The surface of an enzyme can ask a binder for two opposite things at once, and this site did. It offered a nonpolar patch of leucine, valine and proline, which rewards water-shedding side chains, but set it among acidic residues, a few basic ones and several polar glutamines. A binder had to cover the first without leaving charges stranded beside the second. The target was the ribosomal protein S18 acetylase RimI from Aquimarina, and the binder was a nanobody, a single antibody domain that makes contact mainly through three loops, CDR1 to CDR3. The structures were modeled and the effects on binding estimated from them; none of it has been tested by experiment. Numbering is sequential along each chain.

Target, RimI: MIDIRRATVQDTQSISQLGATTFDEAFGHLFIQRDDLNSYLTDTFAEEKIFRSLQKEKNVYWLATEDGVPVGYAKLQLDAPSEFIDSTKVCKLQKIYFLGSHVSKGIGSRLQQLVFEKAMEHNNHYLWLSALKENVGAVKFYERNDYEIVGEHPFTIGEQKFEFWVMGKKLV

Starting nanobody: EVQLVESGGGLVQAGGSLRLFCAASGFTFSKTIMAWLRQAPGKRREWVALITDRGFPMYADSVKDRFTISRDNAKNTVSLQMNSLKPEDTAIYFCARLSDDKGPLWGQGTQVTVSS

Structure prediction before any mutation:
């Protein structure tokens, strides 16, 4: 059965591997230069960076397991302002990923609900995220969870430029 | 009709190597996440490695850098190369298909025994 819990530093290696694997699974096909992707994954999901990230009180992580097997994770940044949201009381859903086609079985919705509840407990007024414009499935998922497009930004990895929506959800 | 059949287990001295195989049938293998888990006597079943349908591997802390998972979608097989084996690697090793509909489907397991 799928279990979801708050992650701790003991989960560093699982989250490091999940981060790299789920990002590559979701976006790897968009990279012309595989080396750009590999460099990004190695740097962004390095165990040392994940370990430090897990220690920060403003970073809240969840780990999803299926009978002990790590299958997904989420990261919420508390008090993370956006230029597209007129409030200082905002959280960023920075990561929400899970392996394979587990998207269809409610892991994403369960993680999103936990993220929402934590943001409310922290007295934030908005929850925001960036979603790749080409990832129509993710954009539709966020719209079903009451996010709206509030802006956009580019993001460059290596020599490639990707286009993202900024999506926001009003909590109060 | 869904079957997962493990093979390649056995007795090996510490520091040695073994290669496990899992033959899968009765489902669309190329679209599944496959895993190896193990259960030592008196312990809970623990995950060892998984490999996504796109071929990305992940490993438990205790086996990282010693074990290598791979898949062959043409043959519907998953393998686990186990190097630098330790006595604590002694367990029944299970092949599993992860499923987003239900819990994992398991094989019957293959015994790996690592002697001192």
């Amino acid at each position: 059965m799928i279990d979801i819990r708050r992650a701790t530093v003991q989960d560093t290696q699982s989250i490091s591997q999940l981060g790299a694997t789920t990002f590559d699974e979701a976006f790897g096909h968009l990279f012309i230069q595989r080396d750009d992707l590999n460099s990004y994954l190695t740097d962004t999901f390095a165990e040392e960076k994940i370990f430090r990230s897990l220690q920060k009180e403003k970073n809240v992580y969840w780990l999803a397991t299926e009978d002990g097997v790590p299958v997904g994770y989420a990261k919420l940044q508390l008090d993370a302002p956006s230029e597209f949201i007129d409030s200082t009381k905002v959280c960023k859903l920075q990561k929400i990923y899970f392996l394979g086609s587990h998207v269809s079985k409610g892991i994403g919705s369960r993680l999103q609900q936990l993220v929402f509840e934590k943001a409310m407990e922290h007295n934030n007024h908005y929850l925001w995220l960036s979603a790749l414009k080409e990832n129509v499935g993710a954009v539709k998922f966020y719209e079903r969870n009451d996010y709206e497009i509030v802006g956009e930004h580019p993001f460059t990895i290596g020599e490639q430029k990707f286009e993202f929506w900024v999506m926001g959800k009003k909590l109060v | 009709e869904v079957q997962l059949v493990e093979s390649g287990g056995g007795l090996v001295q510490a520091g040695g190597s073994l290669r496990l195989f899992c033959a899968a049938s009765g489902f669309t293998f190329s679209k599944t996440i496959m895993a190896w888990l193990r259960q030592a006597p008196g312990k809970r079943r623990e995950w060892v490695a998984l490999i996504t349908d796109r071929g990305f591997p992940m490993y438990a802390d205790s086996v990282k850098d010693r074990f290598t998972i791979s898949r062959d979608n043409a043959k519907n097989t998953v393998s686990l190369q186990m190097n630098s084996l330790k006595p604590e690697d002694t367990a029944i090793y299970f092949c599993a298909r992860l499923s987003d509909d239900k819990g994992p489907l398991w094989g019957q397991g293959t015994q790996v025994t690592v002697s001192s």

In the starting model, the binder's Leu37, Trp47 and Leu98 covered the target's Val69, while its Ile33 and Leu50 met the target's Leu99. From CDR2, Met58 reached Gln17, Leu18, Thr21 and Pro70, and Phe56 lay against Thr21 and Asp24. In CDR3, Asp100 touched Ser101 and Lys105, and Pro104 sat on Glu66 and Asp67. This was the first reference.

Given glutamine in place of Met58, in CDR2, the binder was predicted to bind the target much worse. Met58 had rested on Gln17, Leu18, Thr21 and Pro70. Gln58 kept the first two and gained a hydrogen bond to Thr21, but lost Pro70, and the binder's Leu37 and Leu98 both came away from Val69. A likely reason is that a polar side chain suited this largely nonpolar pocket poorly. The reference was unchanged.

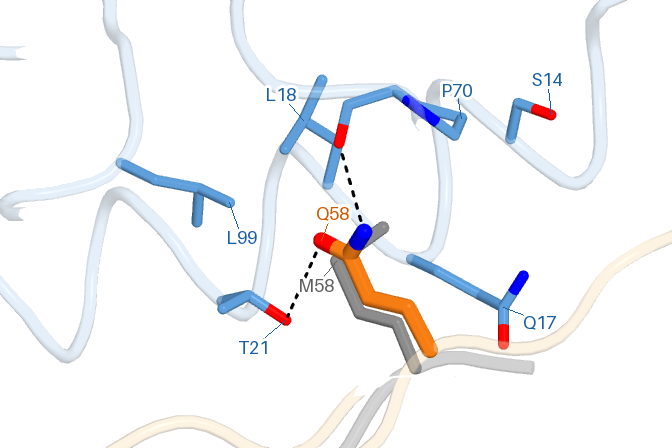
Glutamine (orange) in place of Met58 (gray), with target residues including Gln17, Leu18, Thr21 and Pro70 in blue. Dashes in these pictures mark polar contacts in a single prediction; only those that persist from model to model count as bonds in the text.

Alanine in place of Asp100 together with tryptophan in place of Asp101, both in CDR3, was a predicted gain for binding. Asp100 had touched Ser101 and Lys105 and hydrogen-bonded to Ser104; Ala100 lay against His102 and Lys105 instead. Trp101 settled on Lys105, which Asp101 had hardly reached. Elsewhere, the binder's Thr52 gained a hydrogen bond to Glu25. The larger surface of tryptophan may have helped, but the two substitutions were not separated. This mutant became the reference.

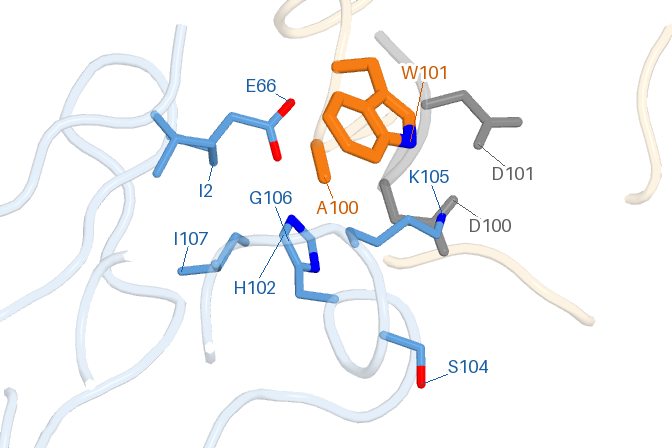
Alanine in place of Asp100 and tryptophan in place of Asp101, near target residues including His102, Ser104 and Lys105.

Following three substitutions, threonine in place of Arg54, threonine in place of Leu98 and asparagine in place of Ser99, the mutant was predicted to bind far more weakly. In the reference, Arg54 hydrogen-bonded to the backbone of Glu25, Leu98 covered Glu66, Val69 and His102, and the backbone of Ser99 hydrogen-bonded to Glu66. The model placed none of the three replacements reliably, so their new contacts could not be read. Losing leucine's nonpolar bulk beside Val69 may have contributed. The reference stood.

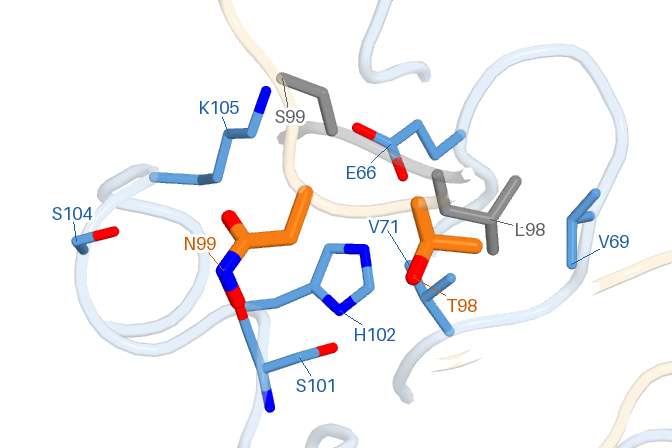
Threonine in place of Leu98 and asparagine in place of Ser99, with target residues including Glu66, Val69 and His102.

Upon substitution of isoleucine for Asp53 and tryptophan for Tyr59, both in CDR2, the complex was predicted to form less readily. Asp53 had sat near Glu25, a like charge, and Ile53 removed that clash while making only slight contact with Ser101. Trp59 kept the backbone hydrogen bond to Gln17 and added packing against it. Leu98 lost His102, but the contacts as a whole do not account for the result. The reference was kept.

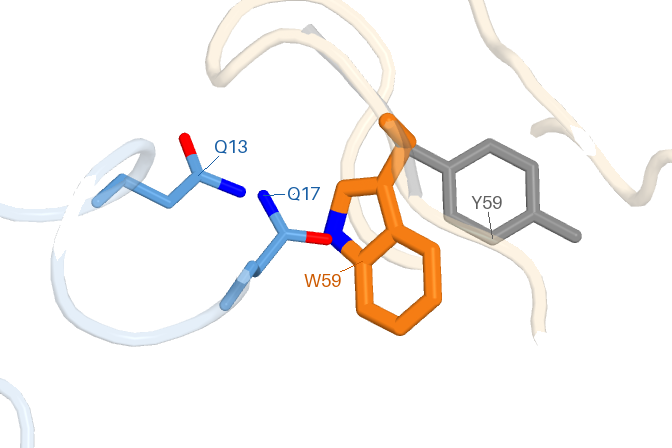
Tryptophan in place of Tyr59, beside target residues Gln13 and Gln17.

Given leucine in place of Ala100, in CDR3, the binder was predicted to bind the target worse. Ala100 had lain against His102 and Lys105. Leu100 turned to a nonpolar group, Ile2, Val103 and Ile107, and Met58 picked up Leu99, yet Leu98 lost His102. The bulkier side chain probably disturbed the neighboring fit by more than its new contacts repaid. The reference did not change.

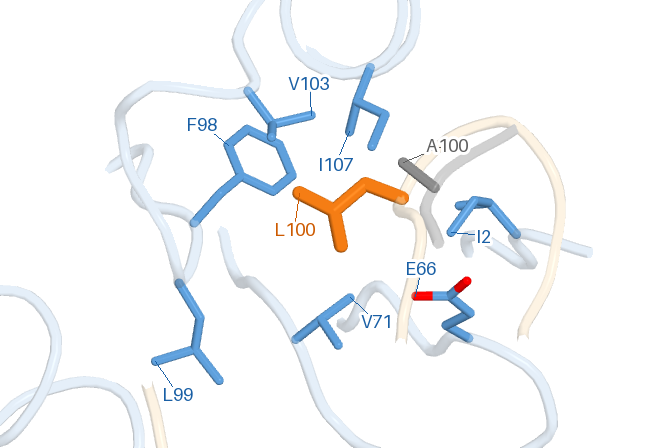
Leucine in place of Ala100, with target residues including Ile2, Val103 and Ile107.

Arginine in place of Phe56, in CDR2, was a predicted loss for binding. Phe56 had covered Thr21, Asp24 and Glu25. Arg56 formed a salt bridge with Asp24 and touched Ala20 and Thr21, but the binder shifted on the target: Leu37 left Val69, Leu50 left Leu99, and Thr52 lost its hydrogen bond to Glu25. The new charge pairing was probably too little to make up for the lost aromatic surface and nonpolar contacts. The reference stayed.

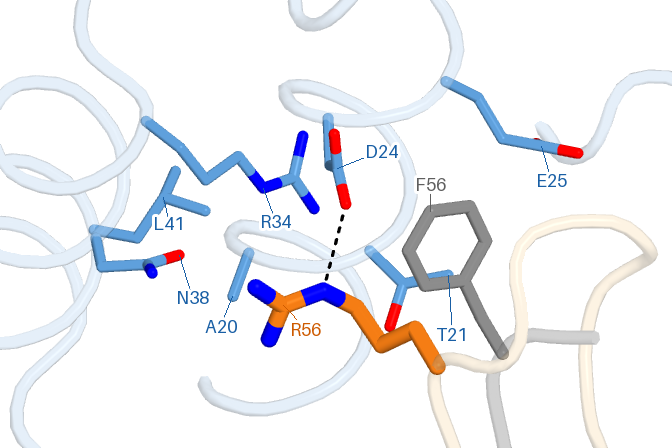
Arginine in place of Phe56, with target residues including Ala20, Thr21 and Asp24.

Following glutamine in place of Arg54, leucine in place of Met58 and lysine in place of Pro104, the mutant was predicted to bind more weakly. Gln54 still touched Glu25 but lost the hydrogen bond to its backbone. Leu58 held Gln17 and Leu18 and added Thr21. Pro104 had rested on Glu66 and Asp67, whereas Lys104, despite its opposite charge, found no lasting partner there. That lost contact may have mattered, though the three changes cannot be told apart. The reference remained.

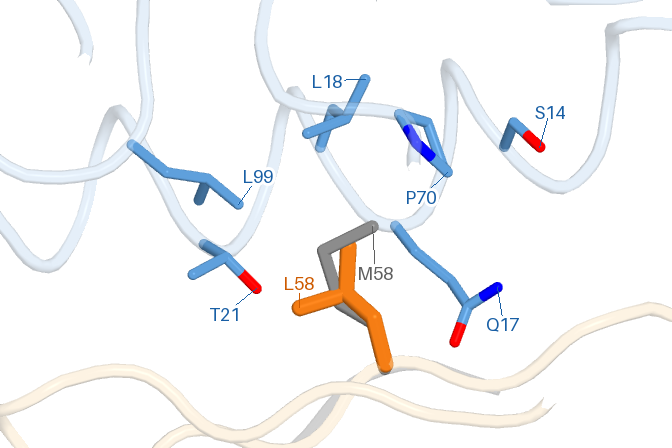
Leucine in place of Met58, with target residues including Gln17, Leu18 and Thr21.

Upon substitution of valine for Ile33, in CDR1, and isoleucine for Pro104, in CDR3, the complex was predicted to form less readily. Val33 kept Leu99 and exchanged Ser101 for His102. Ile104 kept Asp67 but gave up Glu66. Ala100 and Trp101 both lost Lys105. A nonpolar side chain had little to offer the acidic pair at position 104, which may be part of the reason. The reference was retained.

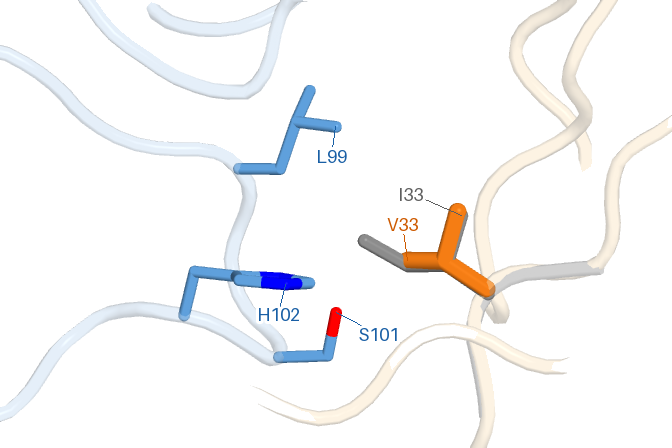
Valine in place of Ile33, beside target residues Leu99, Ser101 and His102.

Given lysine in place of Leu98 and glutamine in place of Ala100, the binder was predicted to bind the target much worse. Leu98 had covered Glu66, Val69 and His102; Lys98 touched only Ser101. Gln100 lost both His102 and Lys105 and found nothing steady instead. Arg54 gained a salt bridge with Asp24 but now lay near the like-charged Arg34. The likeliest cost was a charged side chain where a nonpolar one had covered Val69. The reference was unchanged.

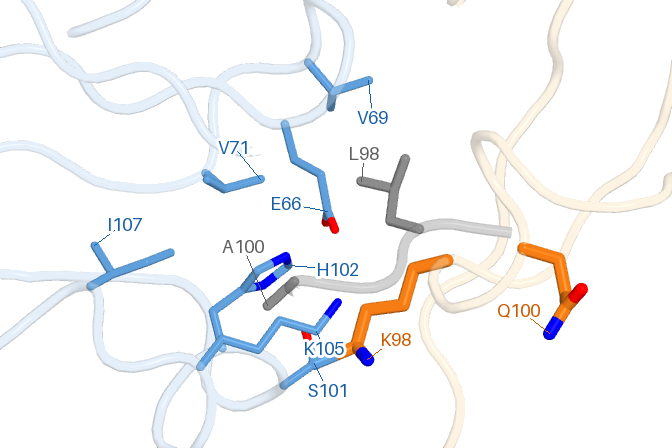
Lysine in place of Leu98 and glutamine in place of Ala100, with target residues including Glu66, Val69, Ser101 and His102.

Asparagine in place of Arg54, methionine in place of Leu98 and threonine in place of Gly103 together made a large predicted loss for binding. Met98 reproduced the contacts of Leu98 with Glu66, Val69 and His102. Asn54, shorter and uncharged, hardly met Glu25, and both Thr52 and Phe56 lost that residue too. Thr103 made no steady contact. The weakened hold on Glu25 may explain part of the drop. The reference stood.

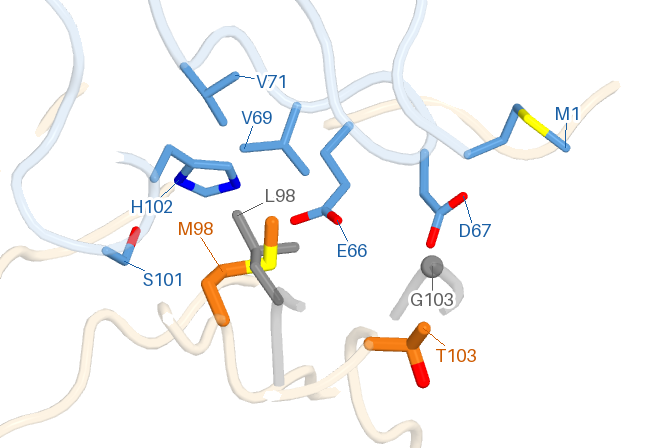
Methionine in place of Leu98 and threonine in place of Gly103, with target residues including Met1, Glu66, Val69 and His102.

Following threonine in place of Pro104, in CDR3, the mutant was predicted to bind the target more strongly. Pro104 had only rested against Glu66 and Asp67. The side chain of Thr104 hydrogen-bonded to both, and its backbone also bonded to Glu66. The binder's Trp106 moved onto Asp67, while Leu98 lost His102. The probable reason is that a small polar side chain could satisfy acidic neighbors that proline could not. This mutant became the reference.

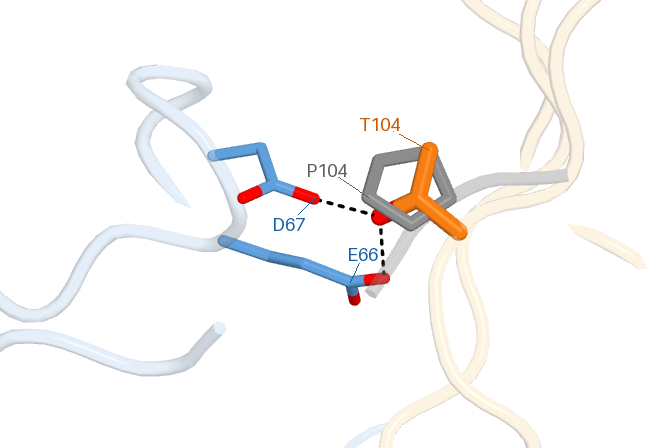
Threonine in place of Pro104, beside target residues Glu66 and Asp67.

Upon substitution of aspartate for Tyr59 and asparagine for Leu98, the complex was predicted to form far less readily. Asp59 gained hydrogen bonds to Gln13 through side chain and backbone, and kept the backbone bond to Gln17. Asn98 hydrogen-bonded to Glu66 but gave up Val69. Thr52 and Arg54 lost their hydrogen bonds to Glu25. Polar asparagine was probably a poor substitute for leucine over Val69. The reference was kept.

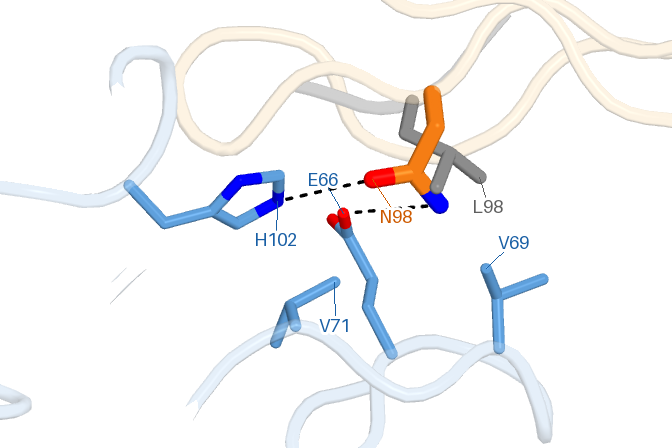
Asparagine in place of Leu98, with target residues including Glu66 and Val69.

Given histidine in place of Thr52, phenylalanine in place of Tyr59 and lysine in place of Ser99, the binder was predicted to bind the target worse. His52 kept the hydrogen bond to Glu25 and the contact with Leu99, Phe59 kept its backbone bond to Gln17, and Lys99 kept its backbone bond to Glu66. Only Phe56 lost ground, leaving Glu25. These contacts do not explain the drop. The reference did not change.

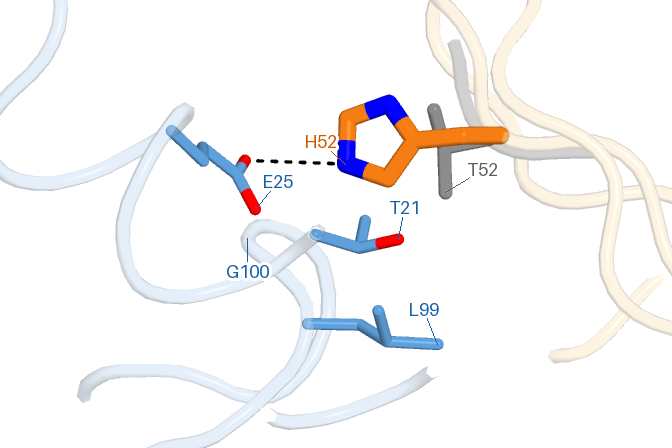
Histidine in place of Thr52, with target residues including Glu25 and Leu99.

Valine in place of Ile33, proline in place of Asp53 and aspartate in place of Trp101 together were a predicted gain for binding. Val33 still met Leu99. Pro53 touched nothing steadily but took a negative charge away from Glu25. Asp101, the residue the starting design had here, now formed a salt bridge with Lys105. Thr52 and Arg54 lost their hydrogen bonds to Glu25. Better-placed charge is a reasonable inference, but no substitution was tested alone. This mutant became the reference.

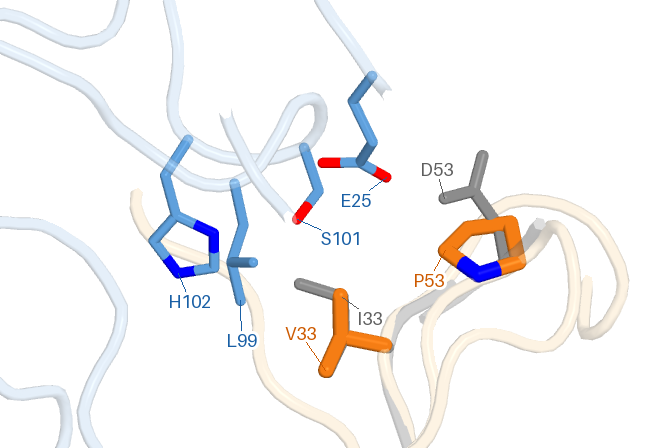
Valine in place of Ile33 and proline in place of Asp53, with target residues including Glu25 and Leu99.

Following methionine in place of Ala35, asparagine in place of Ser99 and leucine in place of Thr104, the mutant was predicted to bind far more weakly. Met35 stayed on Val69, but Leu37 and Leu50 left it, and Val33 left Leu99. Asn99 lost the backbone bond to Glu66. Leu104 hardly touched Asp67 and, being nonpolar, could not replace threonine's side-chain hydrogen bonds, a likely part of the cost. The reference stayed.

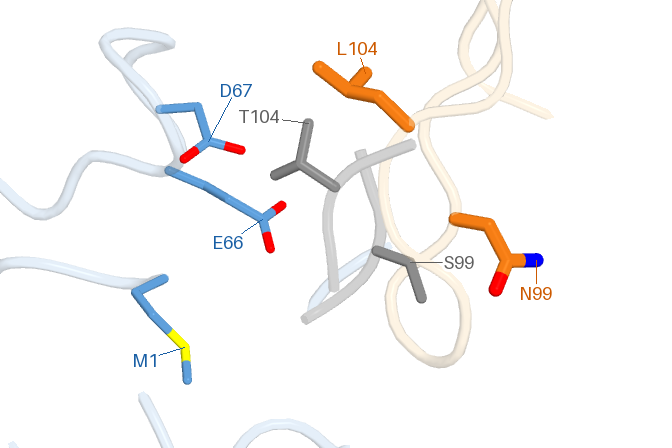
Leucine in place of Thr104 and asparagine in place of Ser99, beside target residues Met1, Glu66 and Asp67.

The best design overall was therefore the mutant with Val33, Pro53 and Asp101, which also carried Ala100 and Thr104 from earlier rounds. It was predicted to bind far better than the starting nanobody, from which it differed at positions 33, 53, 100 and 104.

Final nanobody: EVQLVESGGGLVQAGGSLRLFCAASGFTFSKTVMAWLRQAPGKRREWVALITPRGFPMYADSVKDRFTISRDNAKNTVSLQMNSLKPEDTAIYFCARLSADKGTLWGQGTQVTVSS

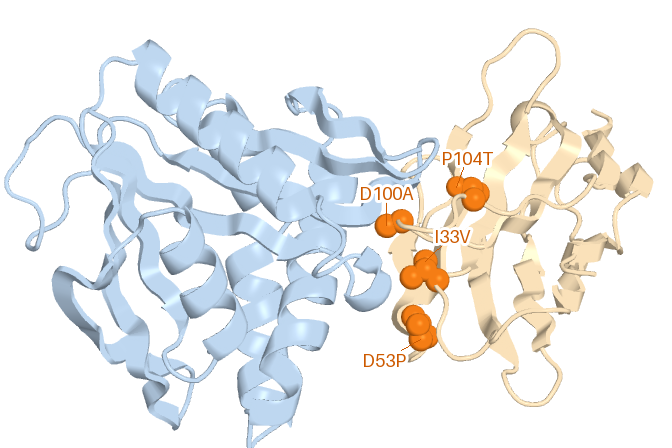
The whole final complex, with the target in pale blue, the binder in pale orange and the side chains that differ from the start as orange spheres.

For this target, the predictions favored a nonpolar core with polar contacts placed precisely around it. Over Val69, Pro70 and Leu99, the binder's Val33, Ala35, Leu37, Trp47, Leu50 and Leu98 did the covering. Every mutant that changed Leu98 lost, though always alongside other substitutions. Met58 belonged against Gln17 and Leu18, where glutamine alone was costly, and Phe56 served better than arginine beside Thr21, Asp24 and Glu25.

Position 104 wanted a small side chain able to hydrogen-bond with Glu66 and Asp67. Threonine alone brought a gain, while lysine, isoleucine and leucine appeared only in losing combinations. Position 100 favored small alanine over leucine, and glutamine fared badly in company. Aspartate at 101 could pair with Lys105, although tryptophan had also been part of a gain. Changes at Arg54, Tyr59 and Ser99 never accompanied an improvement, which argues for caution there rather than proof. The predictions advised against putting polar or charged groups over the nonpolar patch, adding bulk at position 100, and trusting one new salt bridge or hydrogen bond to repay lost packing.